# Designing a nanobody against an Acinetobacter Rap1a domain protein

A tryptophan sits in a loop at the binding site of our target, a Rap1a immunity protein domain-containing protein from an unclassified Acinetobacter. The rest of the site is helical and mixes charged and nonpolar side chains. All structures and outcomes here come from computer prediction, with no laboratory measurement behind them.

Target sequence: MKIKLLFSSSFLLAIYSTIAFASDVEDIKPILSNNIHQRTLDERCDGHASYVMKLLKNRYNGESIAEQIELADEWSDPVYRDEIKRILSGFIYTLPIEHLESEIKYQALHTYIAAYRNCITRYS

Starting nanobody: QVQLVESGGGLVQAGGSLRLSCAASGFINFIIEMAWYRQAPGKEREWVAAIQKPGGRIKYADSVKGRFTISRDNAKNTVYLQMNSLKPEDTAVYYCYVEDWDDYWGQGTQVTVSA

The two are predicted to dock like this:
């Protein structure tokens, strides 16, 4: 089955492009954690990607975008608050809703990988 | 397959201390949260403490703040609960909880605090 990319925003295209080149979290992490600076970056980006995956899980648990935007205001860093709000509106809530557990878990894995690689690229 | 192995429960006198451990295995770096819950006889299971992987945030239930400390060994995927100044009201079965995409529960360990 061919994956069609819906080009509704530049953010979605960038996220999906990152996913297309990632194979597995385990394949990525060992390559990127080869020094002290890189290990600290890996830890921060793992935490960020885990949070982005939690946002997707919350959507599947029935939380609205408005509810999650309100929760994002609990972050004290205003730059991070804005980043999370952009991820919610431009990525998480634009993803197709999958119905099979295997497809949902595949989407979650690729969400994590995309967020992790974006974080690494942005702050390395 | 995910496995949670709990240890450290037992009988202790009021004012004493116990340290609970929960080793998690079979995960592929998706652990969102590790936590402890407890269930006293005749009561609903209640949340006690959690470590959320995003930002390393630690949260405690009000009833245990200042007495209990949750910690994690990232290399071993192990979470600990140090319980100090124990009270008879802390008597419960303590459950390890791990949130991956799915929710995983340990089988529980009994903590009994005698007067």
């Amino acid at each position: 089955m061919k994956i069609k990319l819906l080009f509704s925003s530049s953010f979605l295209l960038a996220i999906y492009s990152t996913i297309a080149f990632a194979s597995d979290v385990e394949d990525i992490k060992p390559i990127l954690s080869n020094n002290i600076h890189q290990r600290t970056l890996d830890e921060r980006c793992d935490g960020h990607a885990s949070y982005v995956m939690k946002l997707l899980k919350n959507r599947y648990n029935g939380e609205s975008i408005a509810e999650q935007i309100e929760l994002a205001d609990e972050w004290s860093d205003p730059v991070y608050r804005d980043e999370i709000k952009r991820i919610l509106s431009g990525f998480i809530y634009t993803l197709p809703i999958e119905h099979l557990e295997s497809e949902i878990k595949y989407q979650a894995l690729h969400t994590y990988i995309a967020a992790y690689r974006n974080c690494i690229t942005r702050y390395s | 397959q995910v496995q949670l192995v709990e240890s450290g429960g037992g009988l202790v006198q009021a004012g004493g201390s116990l340290r609970l451990s929960c080793a998690a295995s079979g995960f592929i770096n998706f652990i969102i949260e590790m936590a402890w819950y407890r269930q006293a006889p005749g009561k609903e299971r209640e949340w006690v403490a959690a470590i959320q992987k995003p930002g390393g945030r630690i949260k405690y239930a009000d009833s245990v703040k200042g007495r209990f400390t949750i910690s994690r060994d990232n290399a071993k995927n192990t979470v600990y609960l140090q319980m100090n100044s124990l009270k008879p009201e802390d008597t419960a079965v303590y459950y390890c909880y791990v949130e991956d995409w799915d929710d995983y529960w340990g089988q529980g360990t009994q903590v009994t605090v005698s007067a």

Residues are numbered sequentially along each chain, without an antibody numbering scheme. All substitutions are in the binder. Each variant is built on and compared with the working design, the best so far.

## Variant 1: N29->P/D102->K

The model cannot place the starting nanobody reliably, so N29 in CDR1 and D102 in CDR3 have no known partners. This variant comes out behind in the prediction. It too lacks a dependable placement, leaving no contacts to explain the result.

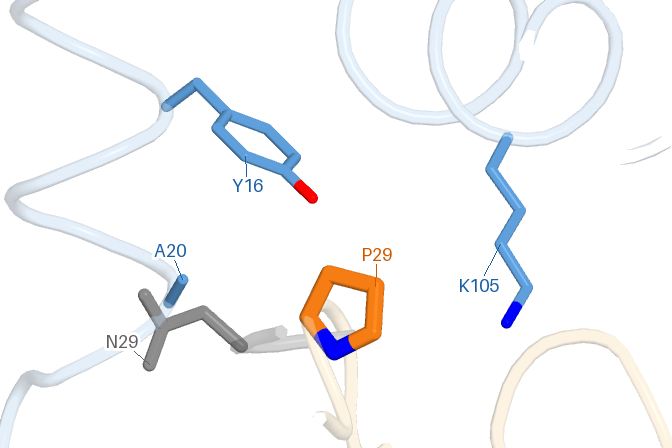
N29->P near target Y16, A20 and K105, with the old binder laid onto the new pose; close-ups show old side chains gray, new ones orange and target residues blue. Each close-up shows one of several predicted models, with close polar atoms joined by dashes; the text follows the consensus of the predictions, so the two can differ.

## Variant 2: I28->T/P54->A/D100->T

These substitutions fall in CDR1, CDR2 and CDR3 respectively, again with no established contacts. The variant is far more likely to bind, by the model, and becomes the working design.

A54 fits against target G47, Y51 and W75, the backbone of T100 hydrogen-bonds to target K57, and T28 has no consistent partner. A small alanine plausibly suits the space beside a helical glycine, though no substitution can be credited alone.

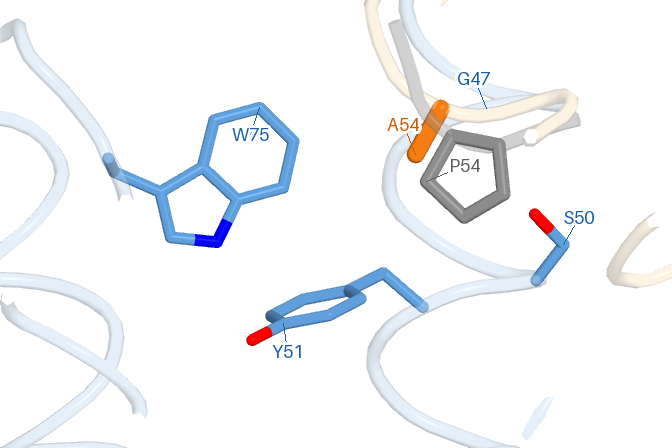
P54->A with target G47, S50, Y51 and W75.

## Variant 3: F30->L/R57->A

F30 in CDR1 rests on target V25, L109 and Y112. R57 in CDR2 forms a salt bridge with target E74 and lies against W75. The modelled interaction gets much weaker.

The binder shifts, L30 meets target M53 and Y112, and A57 makes no lasting contact. Arginine can both pair with an acid and cover an aromatic ring, so its loss may contribute.

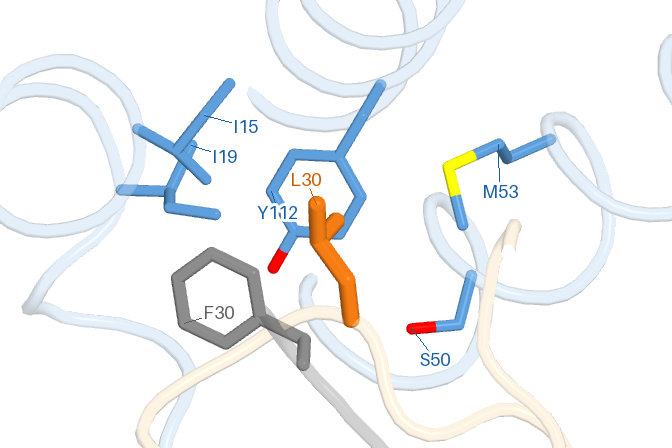
F30->L with target I15, I19, S50, M53 and Y112, the old binder laid onto the new pose.

## Variant 4: F30->L/I32->D

F30 contacts target V25, L109 and Y112, while nearby I32 leans on target M53 and K54. The pair is expected to hurt badly, and the model finds no convincing pose. Aspartate may be a poor neighbour for methionine, although F30->L is common to both this setback and the previous one.

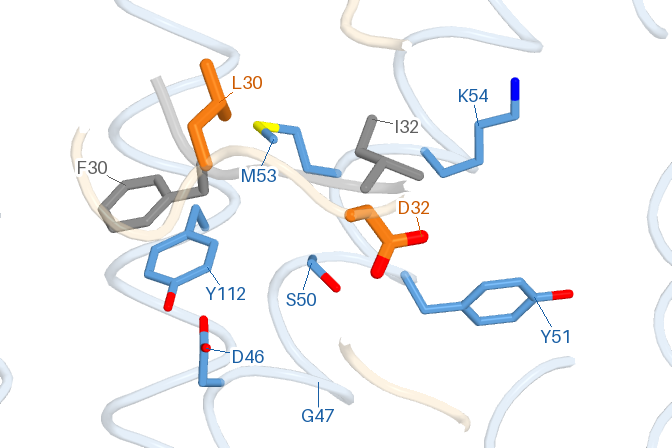
F30->L/I32->D near target S50, M53, K54 and Y112, the variant laid onto the earlier pose.

## Variant 5: N29->R/Q52->L

N29 has no regular partner, and Q52 in CDR2 only grazes target Y51. The variant comes out ahead in the prediction, and both substitutions are kept.

In a shifted pose, R29 forms a salt bridge with target D42, lies along D46 and hydrogen-bonds to Y112. L52 settles against target Y51 and W75. The binder's F30 also gains a backbone hydrogen bond to target D46, and I32 reaches target S50. Both new side chains seem well matched, a long cation to acids and a nonpolar group to rings.

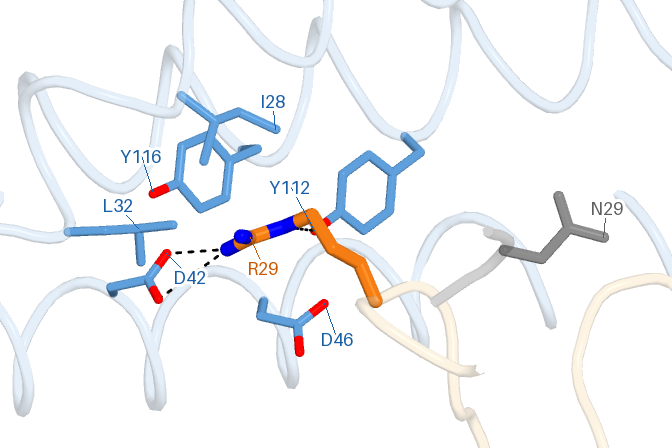
N29->R with target D42, D46, Y112 and Y116, the old binder laid onto the new pose.

## Variant 6: F30->Y/K53->T

F30 now touches target L109 and Y112, with its backbone bonded to D46. K53 in CDR2 makes a salt bridge with target D46 and contacts G47. The modelled interaction gets stronger, making this the working design.

Y30 lies against target F21, V25 and Y112 and keeps the backbone bond. T53 retains only the G47 contact, so this salt bridge appears dispensable. The gain could come from the ring's new surroundings or from the shorter side chain at 53.

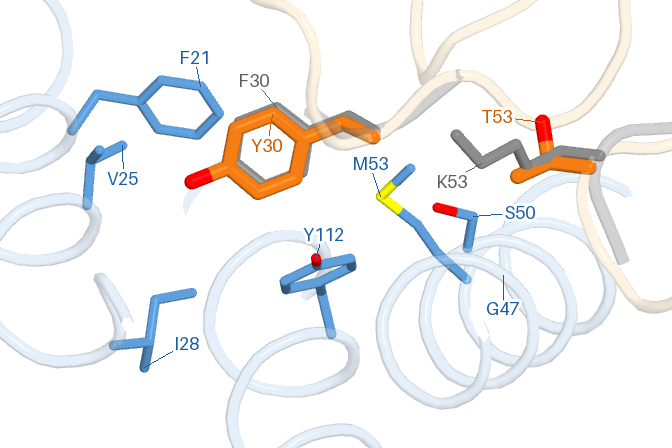
F30->Y/K53->T with target F21, V25, G47 and Y112.

## Variant 7: R29->K/L52->A

R29 engages target D42, D46 and Y112, and L52 covers target Y51 and W75. By the model, this variant is less likely to bind.

The new lysine keeps the D42 salt bridge and touches target V25, K29, D46 and Y112, but makes no hydrogen bond to Y112. A52 falls out of contact. Binder Y30 loses its backbone bond to D46, while I31 gains one to target S50 and T53 meets D46. Preserving the charge at 29 apparently cannot offset these changes.

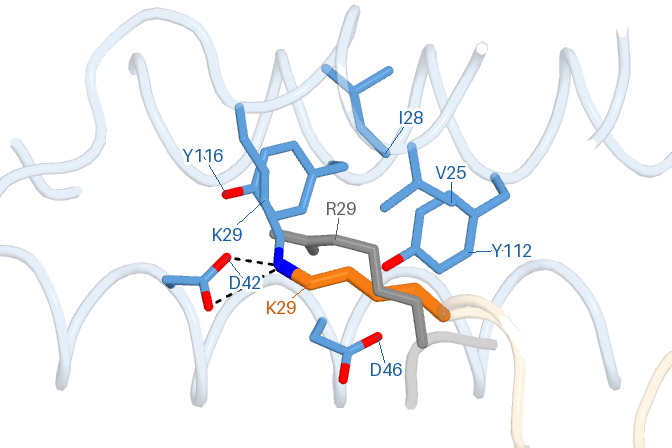
R29->K with target V25, K29, D42, D46 and Y112.

## Variant 8: Y30->G/L52->I

Y30 contacts target F21, V25 and Y112 and bonds to D46 through its backbone; L52 sits on target Y51 and W75. The prediction is essentially unchanged, and the working design stays.

G30 preserves the backbone bond, I52 merely brushes Y51, and R29 adds packing against Y112. Losing so much nonpolar contact at no clear cost suggests that the backbone at 30 may matter more than the ring.

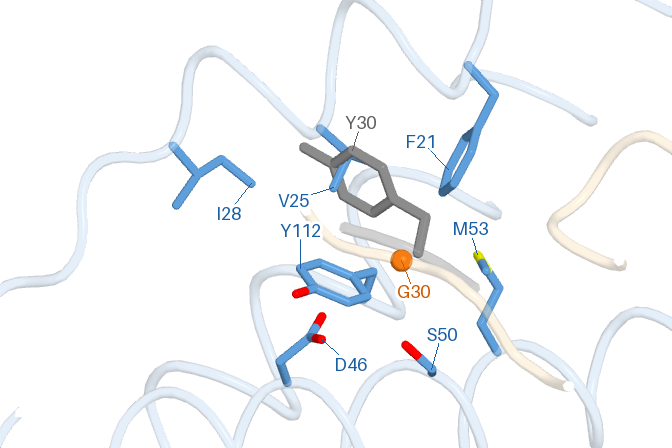
Y30->G with target F21, V25, D46 and Y112.

## Variant 9: L52->Y/R57->F/W101->I

L52 contacts target Y51 and W75, and R57 contacts target E74 and W75. W101 in CDR3 spreads across target M53, L56, K57, Y60, I104, K105 and A108, with a backbone hydrogen bond to K57. This variant falls far behind in the prediction and cannot be placed reliably. Isoleucine probably cannot fill the space of a tryptophan, but the CDR2 substitutions could also be responsible.

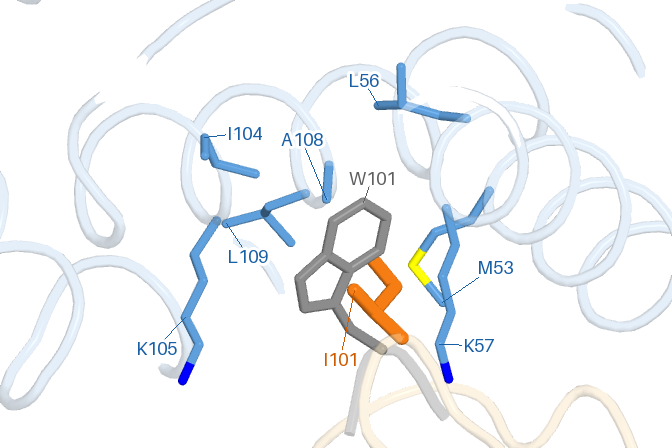
W101->I near target M53, L56, K57, I104 and A108, the variant laid onto the earlier pose.

## Variant 10: R29->T/Y30->I/L52->A

The outgoing residues touch target D42, D46 and Y112 (R29), F21, V25, D46 and Y112 (Y30), and Y51 and W75 (L52). Replacing them is expected to hurt.

T29 and A52 find no stable partners. I30 contacts target S50, M53 and Y112 without the backbone bond, I32 leaves S50, and T53 gains D46. The loss of CDR1's polar links is a plausible cause.

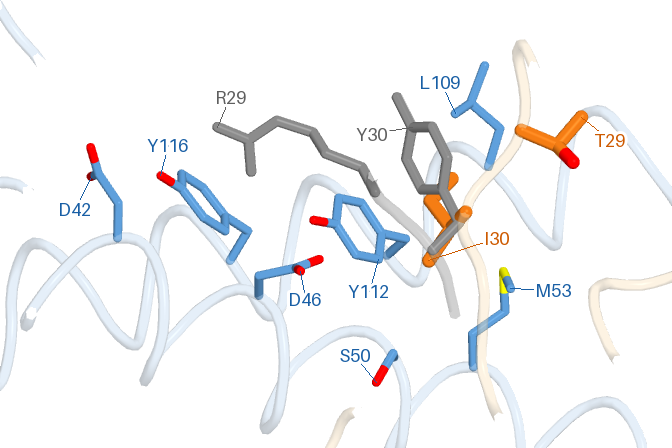
Y30->I/R29->T with target D42, D46, S50, M53 and Y112.

## Variant 11: R29->K/Y97->P/D103->S

R29 contacts target D42, D46 and Y112. In CDR3, Y97 skims target K57 and D103 forms a salt bridge with it. The variant is much less likely to bind, by the model, and its pose is uncertain. Since variant 7 holds a pose with R29->K, suspicion falls on CDR3, where proline may distort the backbone and serine removes a charge.

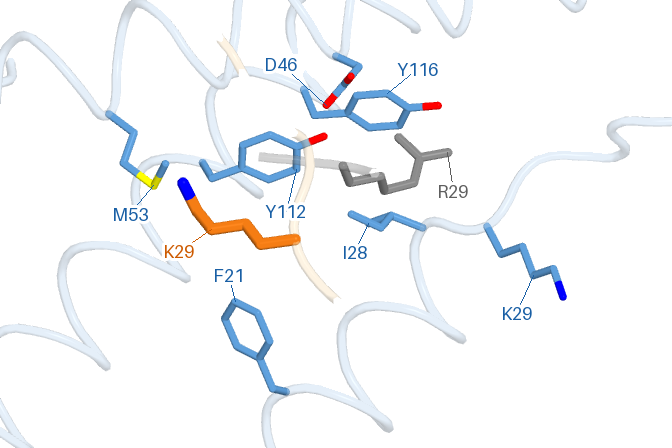
R29->K near target I28, K29, D46 and Y112, the variant laid onto the earlier pose.

## Variant 12: R29->N/T100->K

R29 ties CDR1 to target D42, D46 and Y112, while T100 bonds through its backbone to target K57. The modelled interaction weakens sharply.

N29 only skirts target I28, K29 and D46. K100 keeps the backbone bond, and I31 gains one to target S50. The missing arginine contacts probably cost something, and a positive charge near target K57 may add to the loss.

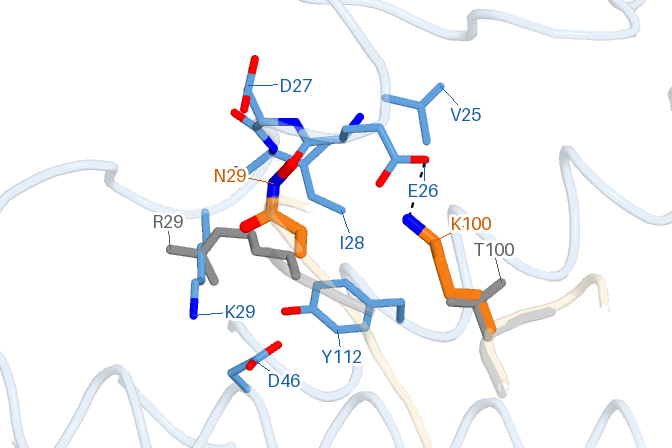
R29->N/T100->K with target I28, K29, D46 and Y112.

## Variant 13: I32->L/L52->F/R57->H

I32 lies on target S50, M53 and K54, L52 on Y51 and W75, and R57 on W75 while pairing with E74. The prediction puts this variant far behind.

L32 keeps the same partners, F52 has no steady ones, and H57 retains W75 but loses the salt bridge. Binder T53 and A54 leave target G47, with T53 moving to D46 and S50. R29 adds packing on Y112, but Y30 loses its backbone bond. The bulkier residue at 52 may be unseating CDR2.

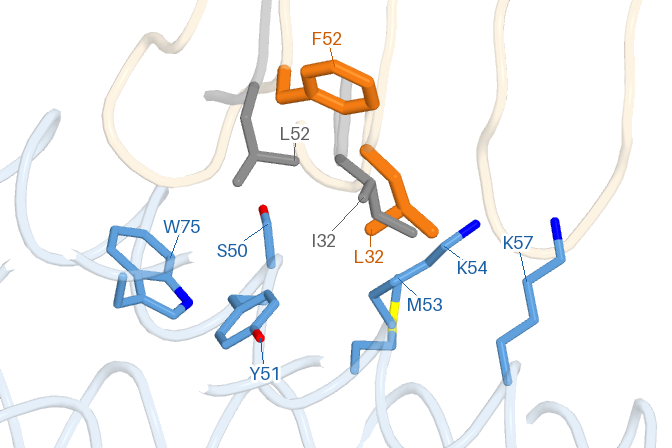
I32->L/L52->F with target S50, Y51, M53, K54 and W75.

## Variant 14: L52->K/A54->V/D103->N

L52 and A54 share target Y51 and W75, A54 also touches G47, and D103 pairs with target K57. These substitutions are expected to hurt greatly, and no trustworthy pose emerges. A charge against the rings, crowding near G47 or the neutralized acid could each be responsible.

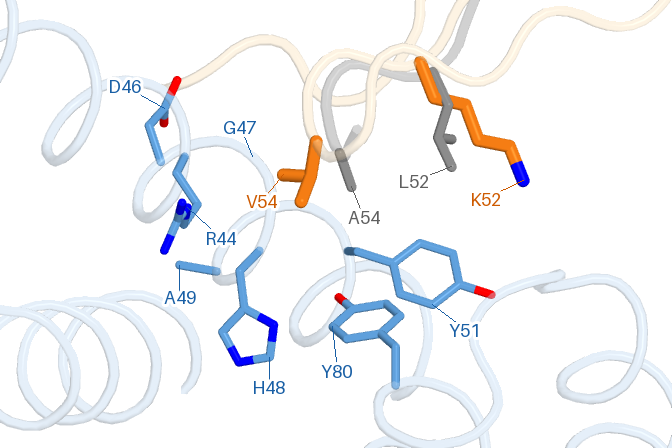
A54->V/L52->K near target G47, H48 and Y51, the variant laid onto the earlier pose.

## Variant 15: Y30->L/E99->D/W101->D

Y30 contacts target F21, V25, D46 and Y112. E99 in CDR3 forms salt bridges with target K54 and K57, and W101 covers the patch around target M53, L56 and I104. The variant is far less likely to bind, by the model, which cannot settle on a placement. A small acid seems ill suited to W101's largely nonpolar surroundings, and D99 may be too short to reach the lysines.

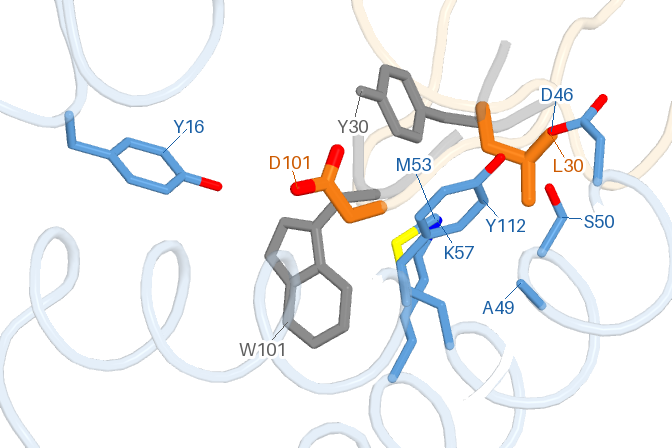
W101->D/Y30->L near target M53, K57 and Y112, the variant laid onto the earlier pose.

## Variant 16: K59->S/D103->P

K59 in CDR2 pairs with target E74, and D103 with target K57. The modelled interaction becomes much weaker, with no reliable pose. Neither replacement can form a salt bridge, and proline may also bend CDR3 unfavorably.

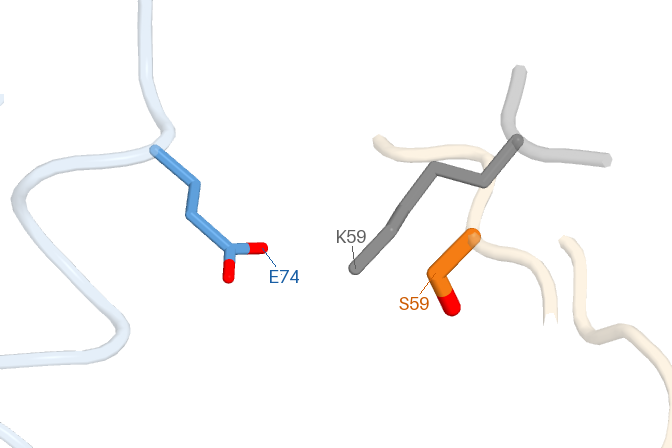
K59->S with target E74.

## Variant 17: Y97->W/D102->L

Y97 lightly touches target K57, while D102 forms a salt bridge with target K105. This pair comes out far behind in the prediction, and the placement becomes uncertain. Leucine cannot balance the lysine's charge, and the larger ring at 97 might disturb the base of CDR3.

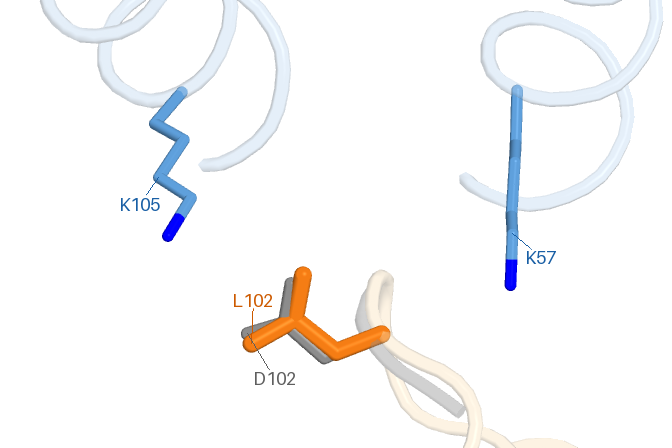
D102->L near target K57 and K105, the variant laid onto the earlier pose.

## Variant 18: R29->P/R57->I

R29 contacts target D42, D46 and Y112, and R57 contacts target E74 and W75. The variant is less likely to bind, by the model.

P29 touches only target K29, and I57 keeps only W75. Binder Y30 moves onto target M53, giving up F21, V25 and its backbone bond to D46. Nonpolar contact seems an incomplete substitute for the arginines' salt bridges.

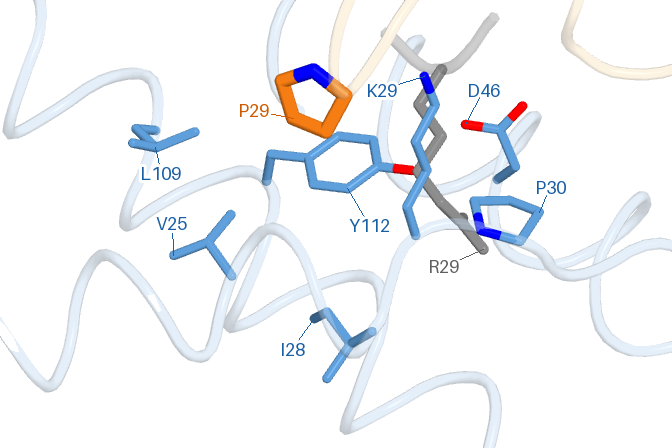
R29->P with target V25, K29, D46 and Y112.

## The best design

Variant 6 is the best overall, carrying I28->T/N29->R/F30->Y/Q52->L/K53->T/P54->A/D100->T. It is predicted to be far more likely to bind than the start, and its interface is modelled with confidence.

Final sequence: QVQLVESGGGLVQAGGSLRLSCAASGFTRYIIEMAWYRQAPGKEREWVAAILTAGGRIKYADSVKGRFTISRDNAKNTVYLQMNSLKPEDTAVYYCYVETWDDYWGQGTQVTVSA

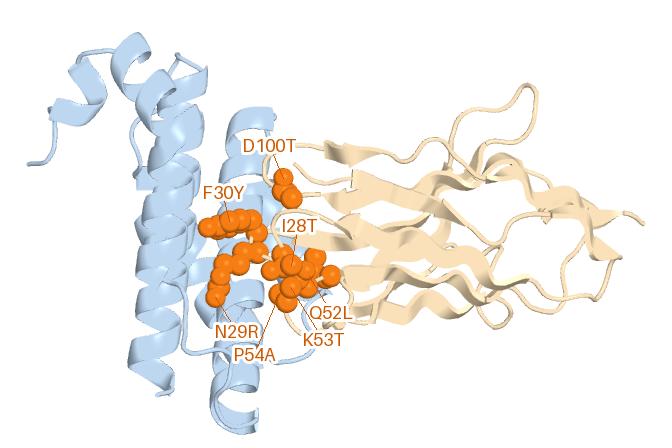
The final complex, with the target pale blue, the binder pale orange and side chains that differ from the start as orange spheres.

## What this target wants from a binder

Every variant combines substitutions, so preferences at single positions are inferences. In CDR1, the predictions favor arginine at 29 for target D42, D46 and Y112, a backbone at 30 that can bond to D46, and a nonpolar residue at 32 against M53. Tyrosine suits 30, though glycine is tolerated alongside I52.

In CDR2, they favor compact residues facing target G47, Y51 and W75: leucine or perhaps isoleucine at 52, threonine at 53 and alanine at 54. Binder R57 and K59 supply positive charge for target E74.

In CDR3, they favor tryptophan at 101 on the broad patch around target M53, L56 and I104, with threonine at 100. Acids at 99, 102 and 103 complement target K54, K57 and K105.

The predictions argue against removing these charges, shrinking W101, placing a ring or a charge at 52, or putting an acid at 32. Variants that introduce proline at 29, 97 or 103 also come out behind.